Side-chain changes in a minibinder against the copper chaperone PCu(A)C

The target is the copper chaperone PCu(A)C from Jannaschia.

Target sequence: MVAQKHAMSRILPPLLPAVFAALMTAPAALAQEYDVGDLSIVDPFALATVGNAPVAGGYLEIVNEGEADDRLVAIRVAPEVAGMVQLHEMRLEDGVMRMDAVAGGIPVPAGARVVLERGGLHVMFMRLPDGLEAGRQIPATLVFENAGEVEVIFAVETRGARQEGSQPGPSDAATDHGTAQEQPSSHGN

Starting binder sequence: PPKHHPPEKFDRFYEMFLRMVAGLVRLAAANPGPADELSPANYRFEFTFDEYGDNPRPEPIRLP

Predicted starting complex, target first:
Amino acid sequence: MVAQKHAMSRILPPLLPAVFAALMTAPAALAQEYDVGDLSIVDPFALATVGNAPVAGGYLEIVNEGEADDRLVAIRVAPEVAGMVQLHEMRLEDGVMRMDAVAGGIPVPAGARVVLERGGLHVMFMRLPDGLEAGRQIPATLVFENAGEVEVIFAVETRGARQEGSQPGPSDAATDHGTAQEQPSSHGN
Amino acid sequence: PPKHHPPEKFDRFYEMFLRMVAGLVRLAAANPGPADELSPANYRFEFTFDEYGDNPRPEPIRLP
């Protein structure tokens, strides 16, 4: 019984060590993050105004990884950006929607994550001399009762850019167009 | 029933609040005087829904 040595037919495995390539590195994401004491300030942004509206909302998250409570007591900007900045809250209570200033500032308990967002706690930039245009960056100082002051940038974004706010869109990495519409910008002239 | 508003309706209510605050800011600019009298910090903004969940009545309420 000669076992046929057809064996040579299985050379097979082409082993291309082809592996060089393949790497995919997603470029780093972009959410801005700032630290002060045991606090992290995450992703400050504002929404562009329609025309020259004299007010705009601002939003961010604060993460307290420390063991002490803190409080966001104020936000300051240059007067040519806004004549007044307040902390506000919108909430629904017993069939009444209400919005008013958060007197005394926003508590940031030890271990907490506090979110400023549309329809909740938020920043209100007021007495804007010329509205806010998308793409602008607004230097601001956040004042915490215990951690002190930290400078951040609020990025001004188009309305609707964050409609899925908490869920990233599946667009592709998108500097392409998705959101970052750089304006094609400008050019079409 | 209006137990739950879709997100876009909340965005409309938030935009209505922003417009009321903007109106108050413009009113203050047009009436020079103590800025605090017409500051948004001196007001609360409220909507109430009728029994069908429509027809909000936004009005600023001066705080004491």

All structures and binding effects here are predictions rather than measurements, and they could be mistaken.

The first design, E15K+F47W, is predicted to impair binding relative to the start, which remains the baseline. Originally, binder Glu15 forms a salt bridge with target Arg159, while binder Phe47 pairs its backbone with target Met97 and rests against it. Lysine could repel the arginine and tryptophan could crowd the strand, but the variant cannot be placed reliably, so both are guesses.

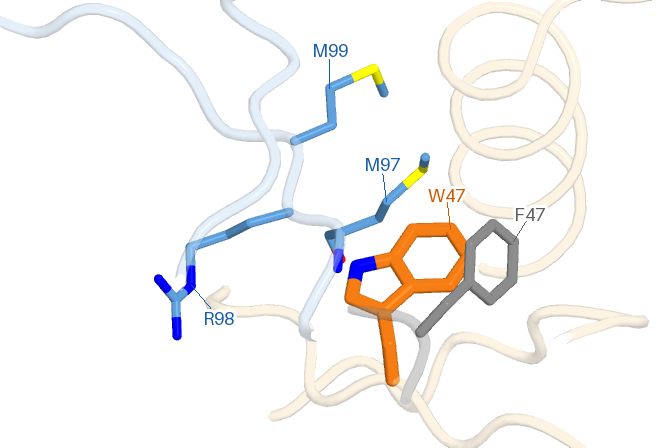
F47W laid onto the earlier pose near target Met97, Arg98 and Met99, with the old side chain gray, the new one orange and target residues blue. The close-ups each come from a single predicted structure, whose polar contacts are dashed; only those that persist from model to model count as bonds in the text.

S39D+F47I gives a large predicted gain and becomes the baseline. Binder loop residue Ser39 only grazes the target, whereas Asp39 hydrogen bonds to target Gln86. Binder Ile47, a shape well suited to strands, keeps the backbone bond to target Met97 without the ring's packing. The binder shifts, its Ala41 backbone bonding to target Gln86 and its Phe45 settling against target Met99. Either substitution could be responsible.

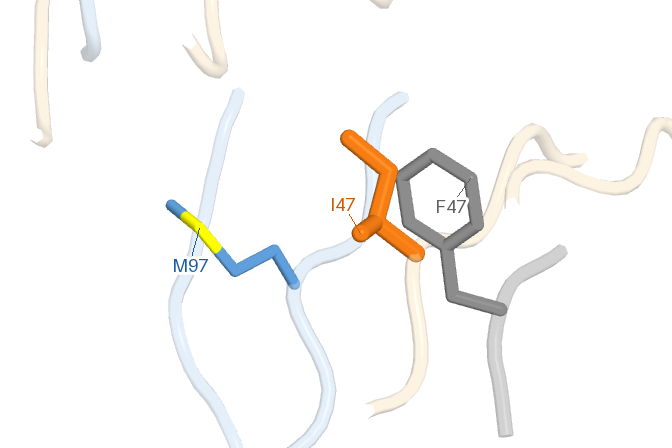
F47I beside target Met97.

With P7Q+E15R, computed binding goes down. Binder position 7 has no lasting contact either way, but Arg15, in the same helix, gives up the salt bridge to target Arg159. Putting a positive charge by that arginine plausibly hurts. Binder Val25 also loses its packing with target Val55, and binder Ala41 its bond to target Gln86.

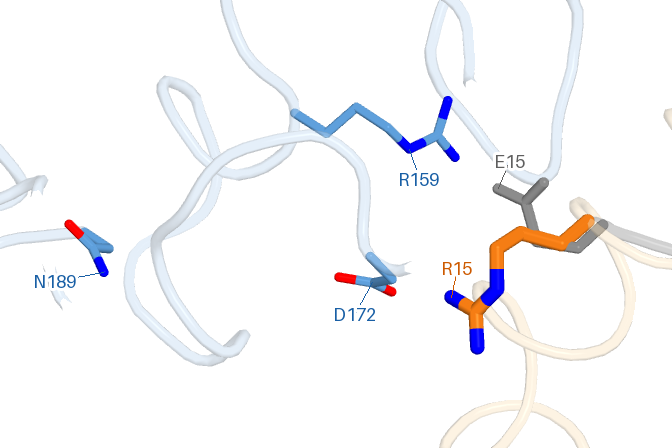
E15R with target Arg159, Asp172 and Asn189.

K3T+E15K ranks worse than the baseline. Binder Thr3 only brushes target Glu117, and binder Lys15 trades the bridge to target Arg159 for a glancing contact with target Asp176. The binder moves and its Ala41 bond disappears. The lost charge pair is again a likely contributor.

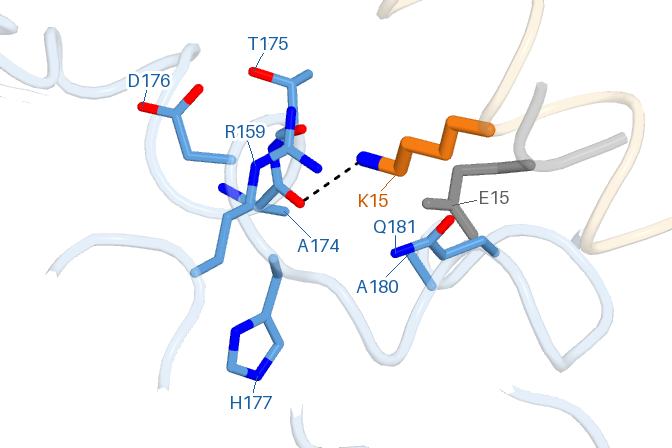
E15K with target residues including Arg159 and Asp176.

P34R+P60I is predicted to improve binding, and both substitutions carry forward. Neither binder position, 34 in a loop or 60 in the second strand, holds a target contact before or after. The binder repositions, losing the contacts from its Ala22 to target Val55 and its Ala41 to target Gln86. The contacts do not explain this gain, though it suggests the Ala41 bond is dispensable.

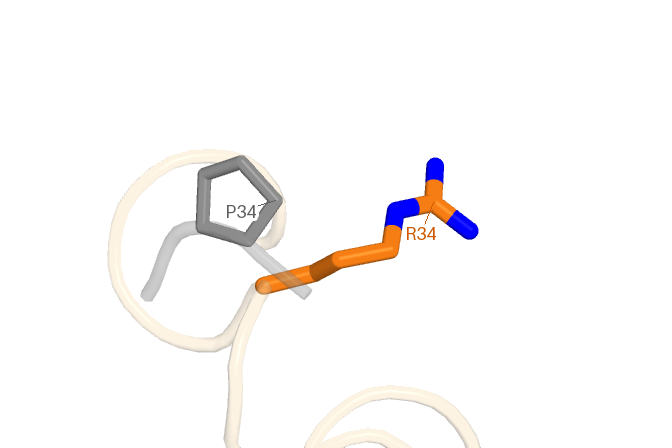
P34R, with no target residue close enough to draw.

F45V+I47Y brings a large predicted loss. Both binder strand positions keep their backbone bonds, to target Met99 and Met97 respectively, but the short Val45 lacks the packing that Phe45 has with Met99. The binder shifts, and added helix contacts fail to compensate. Losing the ring at 45, adding one at 47, or both may spoil the fit.

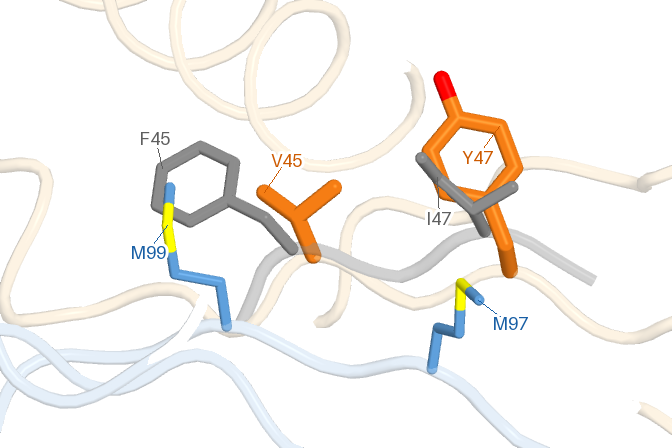
F45V+I47Y beside target Met97 and Met99.

Computed binding goes up with H5L+F10R, which becomes the baseline. Neither binder His5 nor Phe10 holds a steady contact in the preceding baseline. Now Leu5 reaches from its loop to target Met97, while Arg10 on the helix lies against target Met90 and hydrogen bonds to the backbone of target Gly119. Both make chemical sense: leucine suits a greasy methionine, and arginine offers a nonpolar stem with a hydrogen-bonding tip. Binder Ala22 and Phe49 also gain packing with target Val55 and Leu92, respectively.

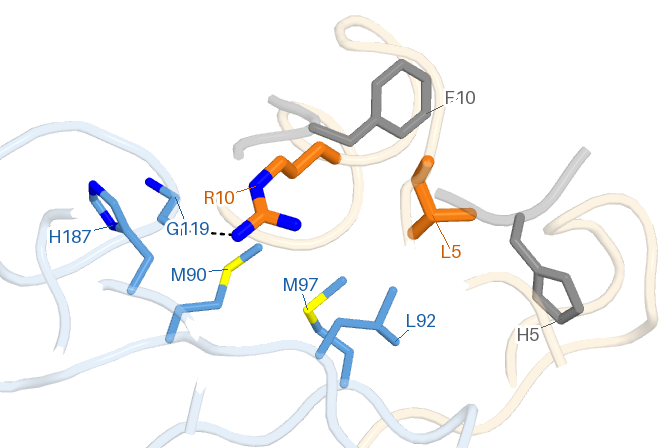
H5L+F10R with target Met90, Leu92, Met97 and Gly119.

P40Y+F49S is a predicted loss. Binder Tyr40 keeps the proline's contact with target Met126 and adds target His88, but small, polar Ser49 lets go of target Leu92. Binder Val21 and Val25 also come off Met126, and binder Asp39 loses its hydrogen bond. These losses seem to outweigh the packing gained here and along the helix.

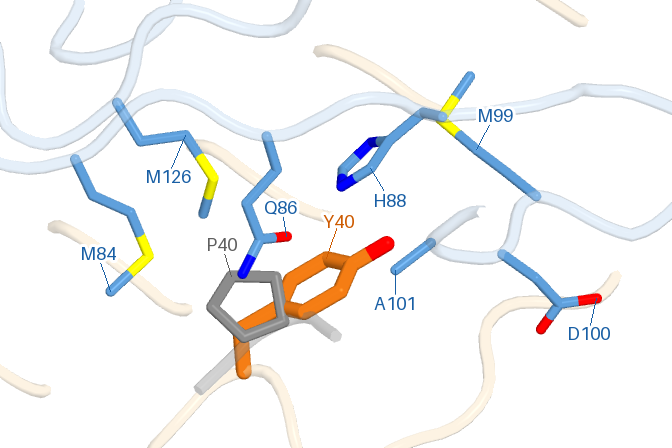
P40Y among target residues including Gln86, His88 and Met126.

Y14K+A41L is predicted to impair binding. Binder Tyr14 hydrogen bonds to target Tyr59 and nestles among that residue, Met90, Arg118, Gly119 and His122. Lys14 bonds to His122 but retains packing only with it and Met90, so a flexible chain probably fills this site less well than a ring. Binder Leu41 reaches target Ala103 and binder Phe49 gains a backbone bond to target Gly95, without rescuing the design.

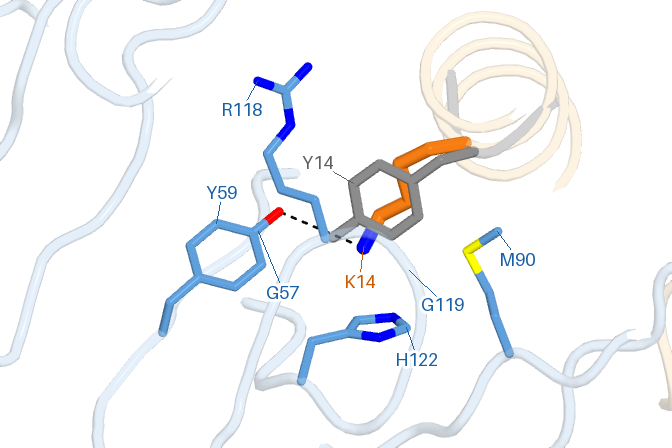
Y14K among target residues including Tyr59, Met90 and His122.

R10V+D11N leaves computed binding about level, so the baseline stays. Binder Val10 scarcely reaches target Met90 and Gly119, binder Asn11 drops the aspartate's salt bridge to target Arg118, and binder Leu5 leaves target Met97. The contacts would suggest a loss, so these interactions may matter less than they appear to.

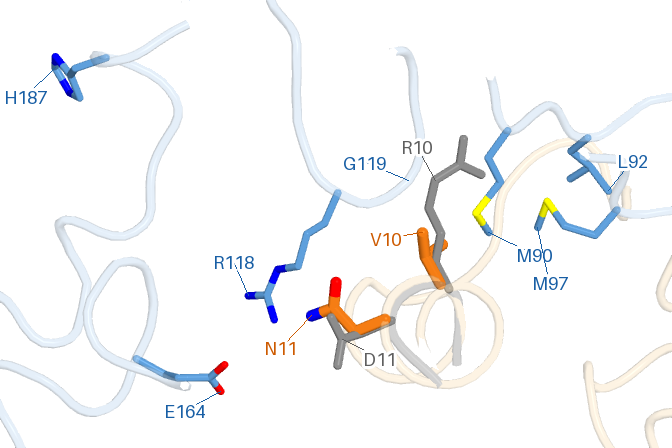
R10V+D11N with target residues including Met90, Arg118 and Gly119.

D11H+L18F ranks about the same and is not kept. Binder His11 replaces the salt bridge to target Arg118 with a hydrogen bond and packing. Where binder Leu18 meets only target Met124, Phe18 also covers target Val55, Ala56, Gly57 and Met90. However, binder Tyr14, one helical turn away, loses its hold on target Tyr59 and His122. The two rings may compete for room.

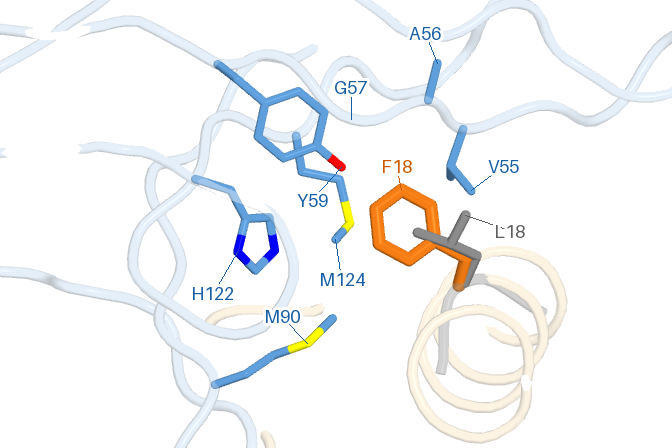
L18F among target residues including Val55, Tyr59, Met90 and Met124.

For R10V+E15R, predicted binding is essentially unchanged. Binder positions 10 and 5 lose their packing again, and binder Arg15 faces like charges at target Arg118 and Arg159, both of which Glu15 bridges in this baseline. The contacts do not explain this tolerance, and it cautions against blaming the earlier losses on position 15 alone.

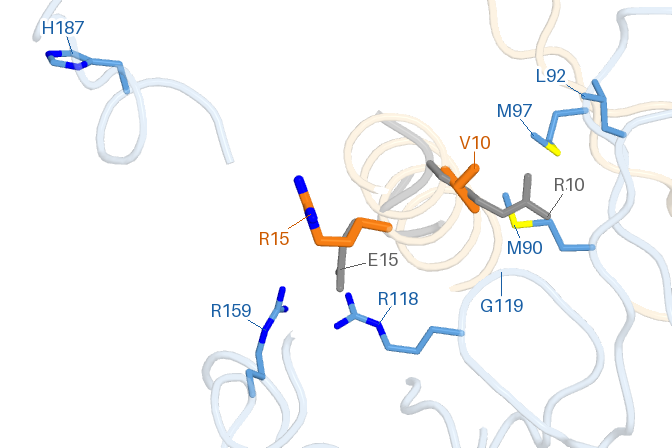
R10V+E15R with target residues including Met90, Arg118 and Arg159.

F17E+E46V makes no clear difference to computed binding. Binder Phe17 lies across target Met90 and Met97 through Met99. Glu17 keeps Met90 and Met99, adds target Met124 and hydrogen bonds to target His122. On the binder strand, Val46 gives up the glutamate's packing and its salt bridge to target Arg98. The pose shifts and binder Tyr14 leaves target Tyr59. The new contacts may offset the losses, but the baseline stands.

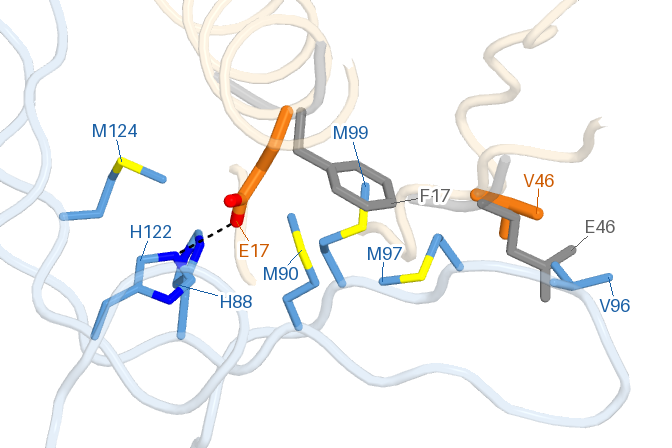
F17E+E46V with target residues including Met90, Val96, Met99 and His122.

A41T+I47Y ranks worse. Binder position 41 stays at the fringe of the interface, and binder Tyr47 keeps the backbone bond to target Met97. Despite some new packing elsewhere, binder Val25, Asp39 and Arg44 lose interactions with target Met126, Gln86 and Asp100, respectively. Every design that introduces a large ring at 47 has ranked worse, which hints at crowding, although none tests it alone.

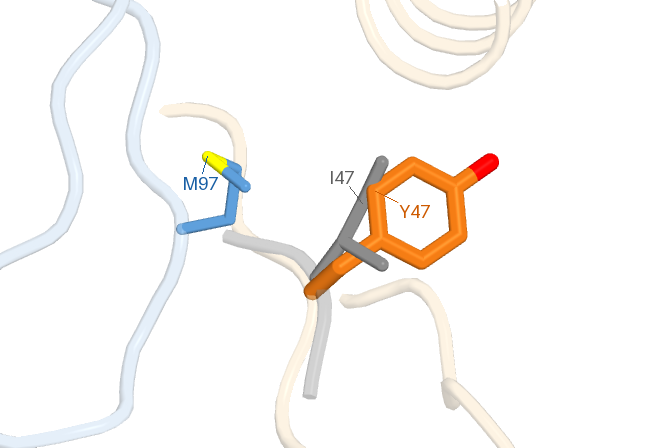
I47Y beside target Met97.

P2D+R44Y is predicted to be neutral. Binder position 2 has little contact to lose. Binder Tyr44 still lies against target Arg98 and Asp100, shedding both the salt bridge to Asp100 and the arginine's like-charge proximity to target Arg91 and Arg98. The lost attraction and relieved repulsion may cancel.

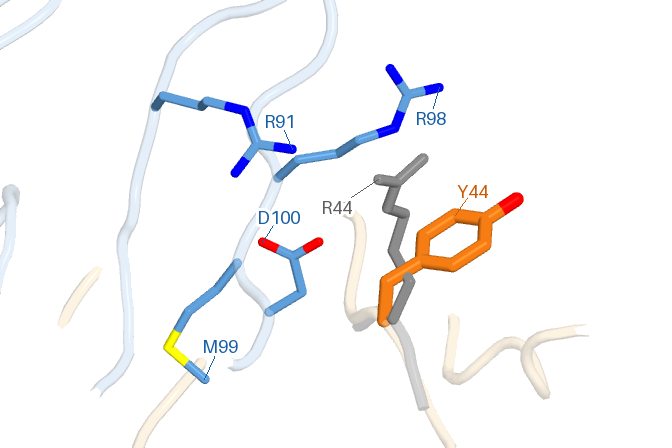
R44Y with target Arg91, Arg98, Met99 and Asp100.

Computed binding holds steady with R26E+Y43F. Binder residue 26 leans on target Pro54 with either charge, suggesting that its carbon stem supplies the contact. Binder residue 43 only skims target Met99 and Asp100, with or without its hydroxyl. Neither substitution is kept.

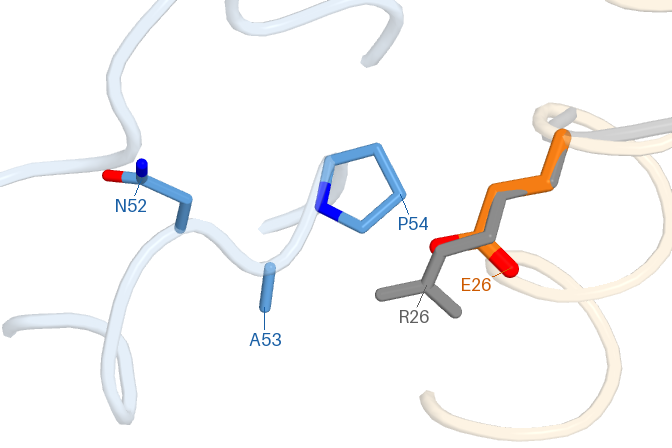
R26E near target Asn52, Ala53 and Pro54.

L18K+P40T is predicted to impair binding severely. In the baseline, binder Leu18 and Pro40 sit against target Met124 and Met126, respectively. The variant has no dependable modelled position, so its contacts are unknown. Lysine would bring a charge into a nonpolar patch, and removing proline could loosen the loop.

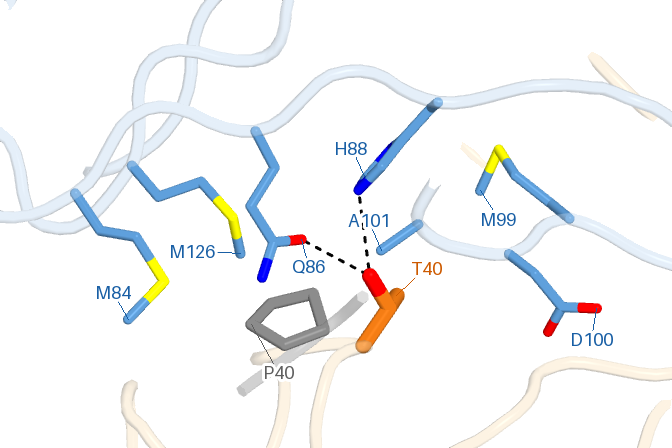
P40T with target residues including Met84, Gln86 and Met126.

The best design overall combines S39D+F47I, P34R+P60I and H5L+F10R. It shows a large predicted gain over the start, and its interface is modelled with confidence.

Final binder sequence: PPKHLPPEKRDRFYEMFLRMVAGLVRLAAANPGRADELDPANYRFEITFDEYGDNPRPEIIRLP

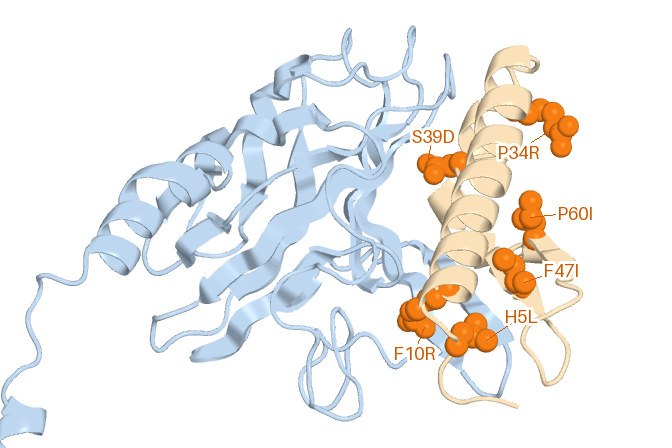
The final complex, with the target pale blue, the binder pale orange and side chains that differ from the start as orange spheres.

The predictions favor a binder that covers this target's methionine-rich surface with nonpolar side chains and pairs a strand with target Met97 and Met99. On the binder helix, that means tyrosine at 14 and a hydrophobic residue at 18, leucine or possibly phenylalanine, with Val21 and Val25 over target Met126. On the binder strand, the favored combination is Phe45 with Ile47. In the binder loops, it is Asp39 facing target Gln86, Pro40 against target Met126 and Phe49 against target Leu92.

Binder Leu5 and Arg10 give a predicted gain together, and binder Glu15 complements target Arg118 and Arg159, though some designs lose these contacts at no clear cost. Binder positions 11, 17, 26, 43, 44 and 46 tolerate the changes tried. The predictions argue against lysine at binder positions 14, 15 or 18, large rings at 47, small side chains at 45 or 49, and replacing Pro40. Each warning rests on paired substitutions, so the share owed to any single residue remains uncertain.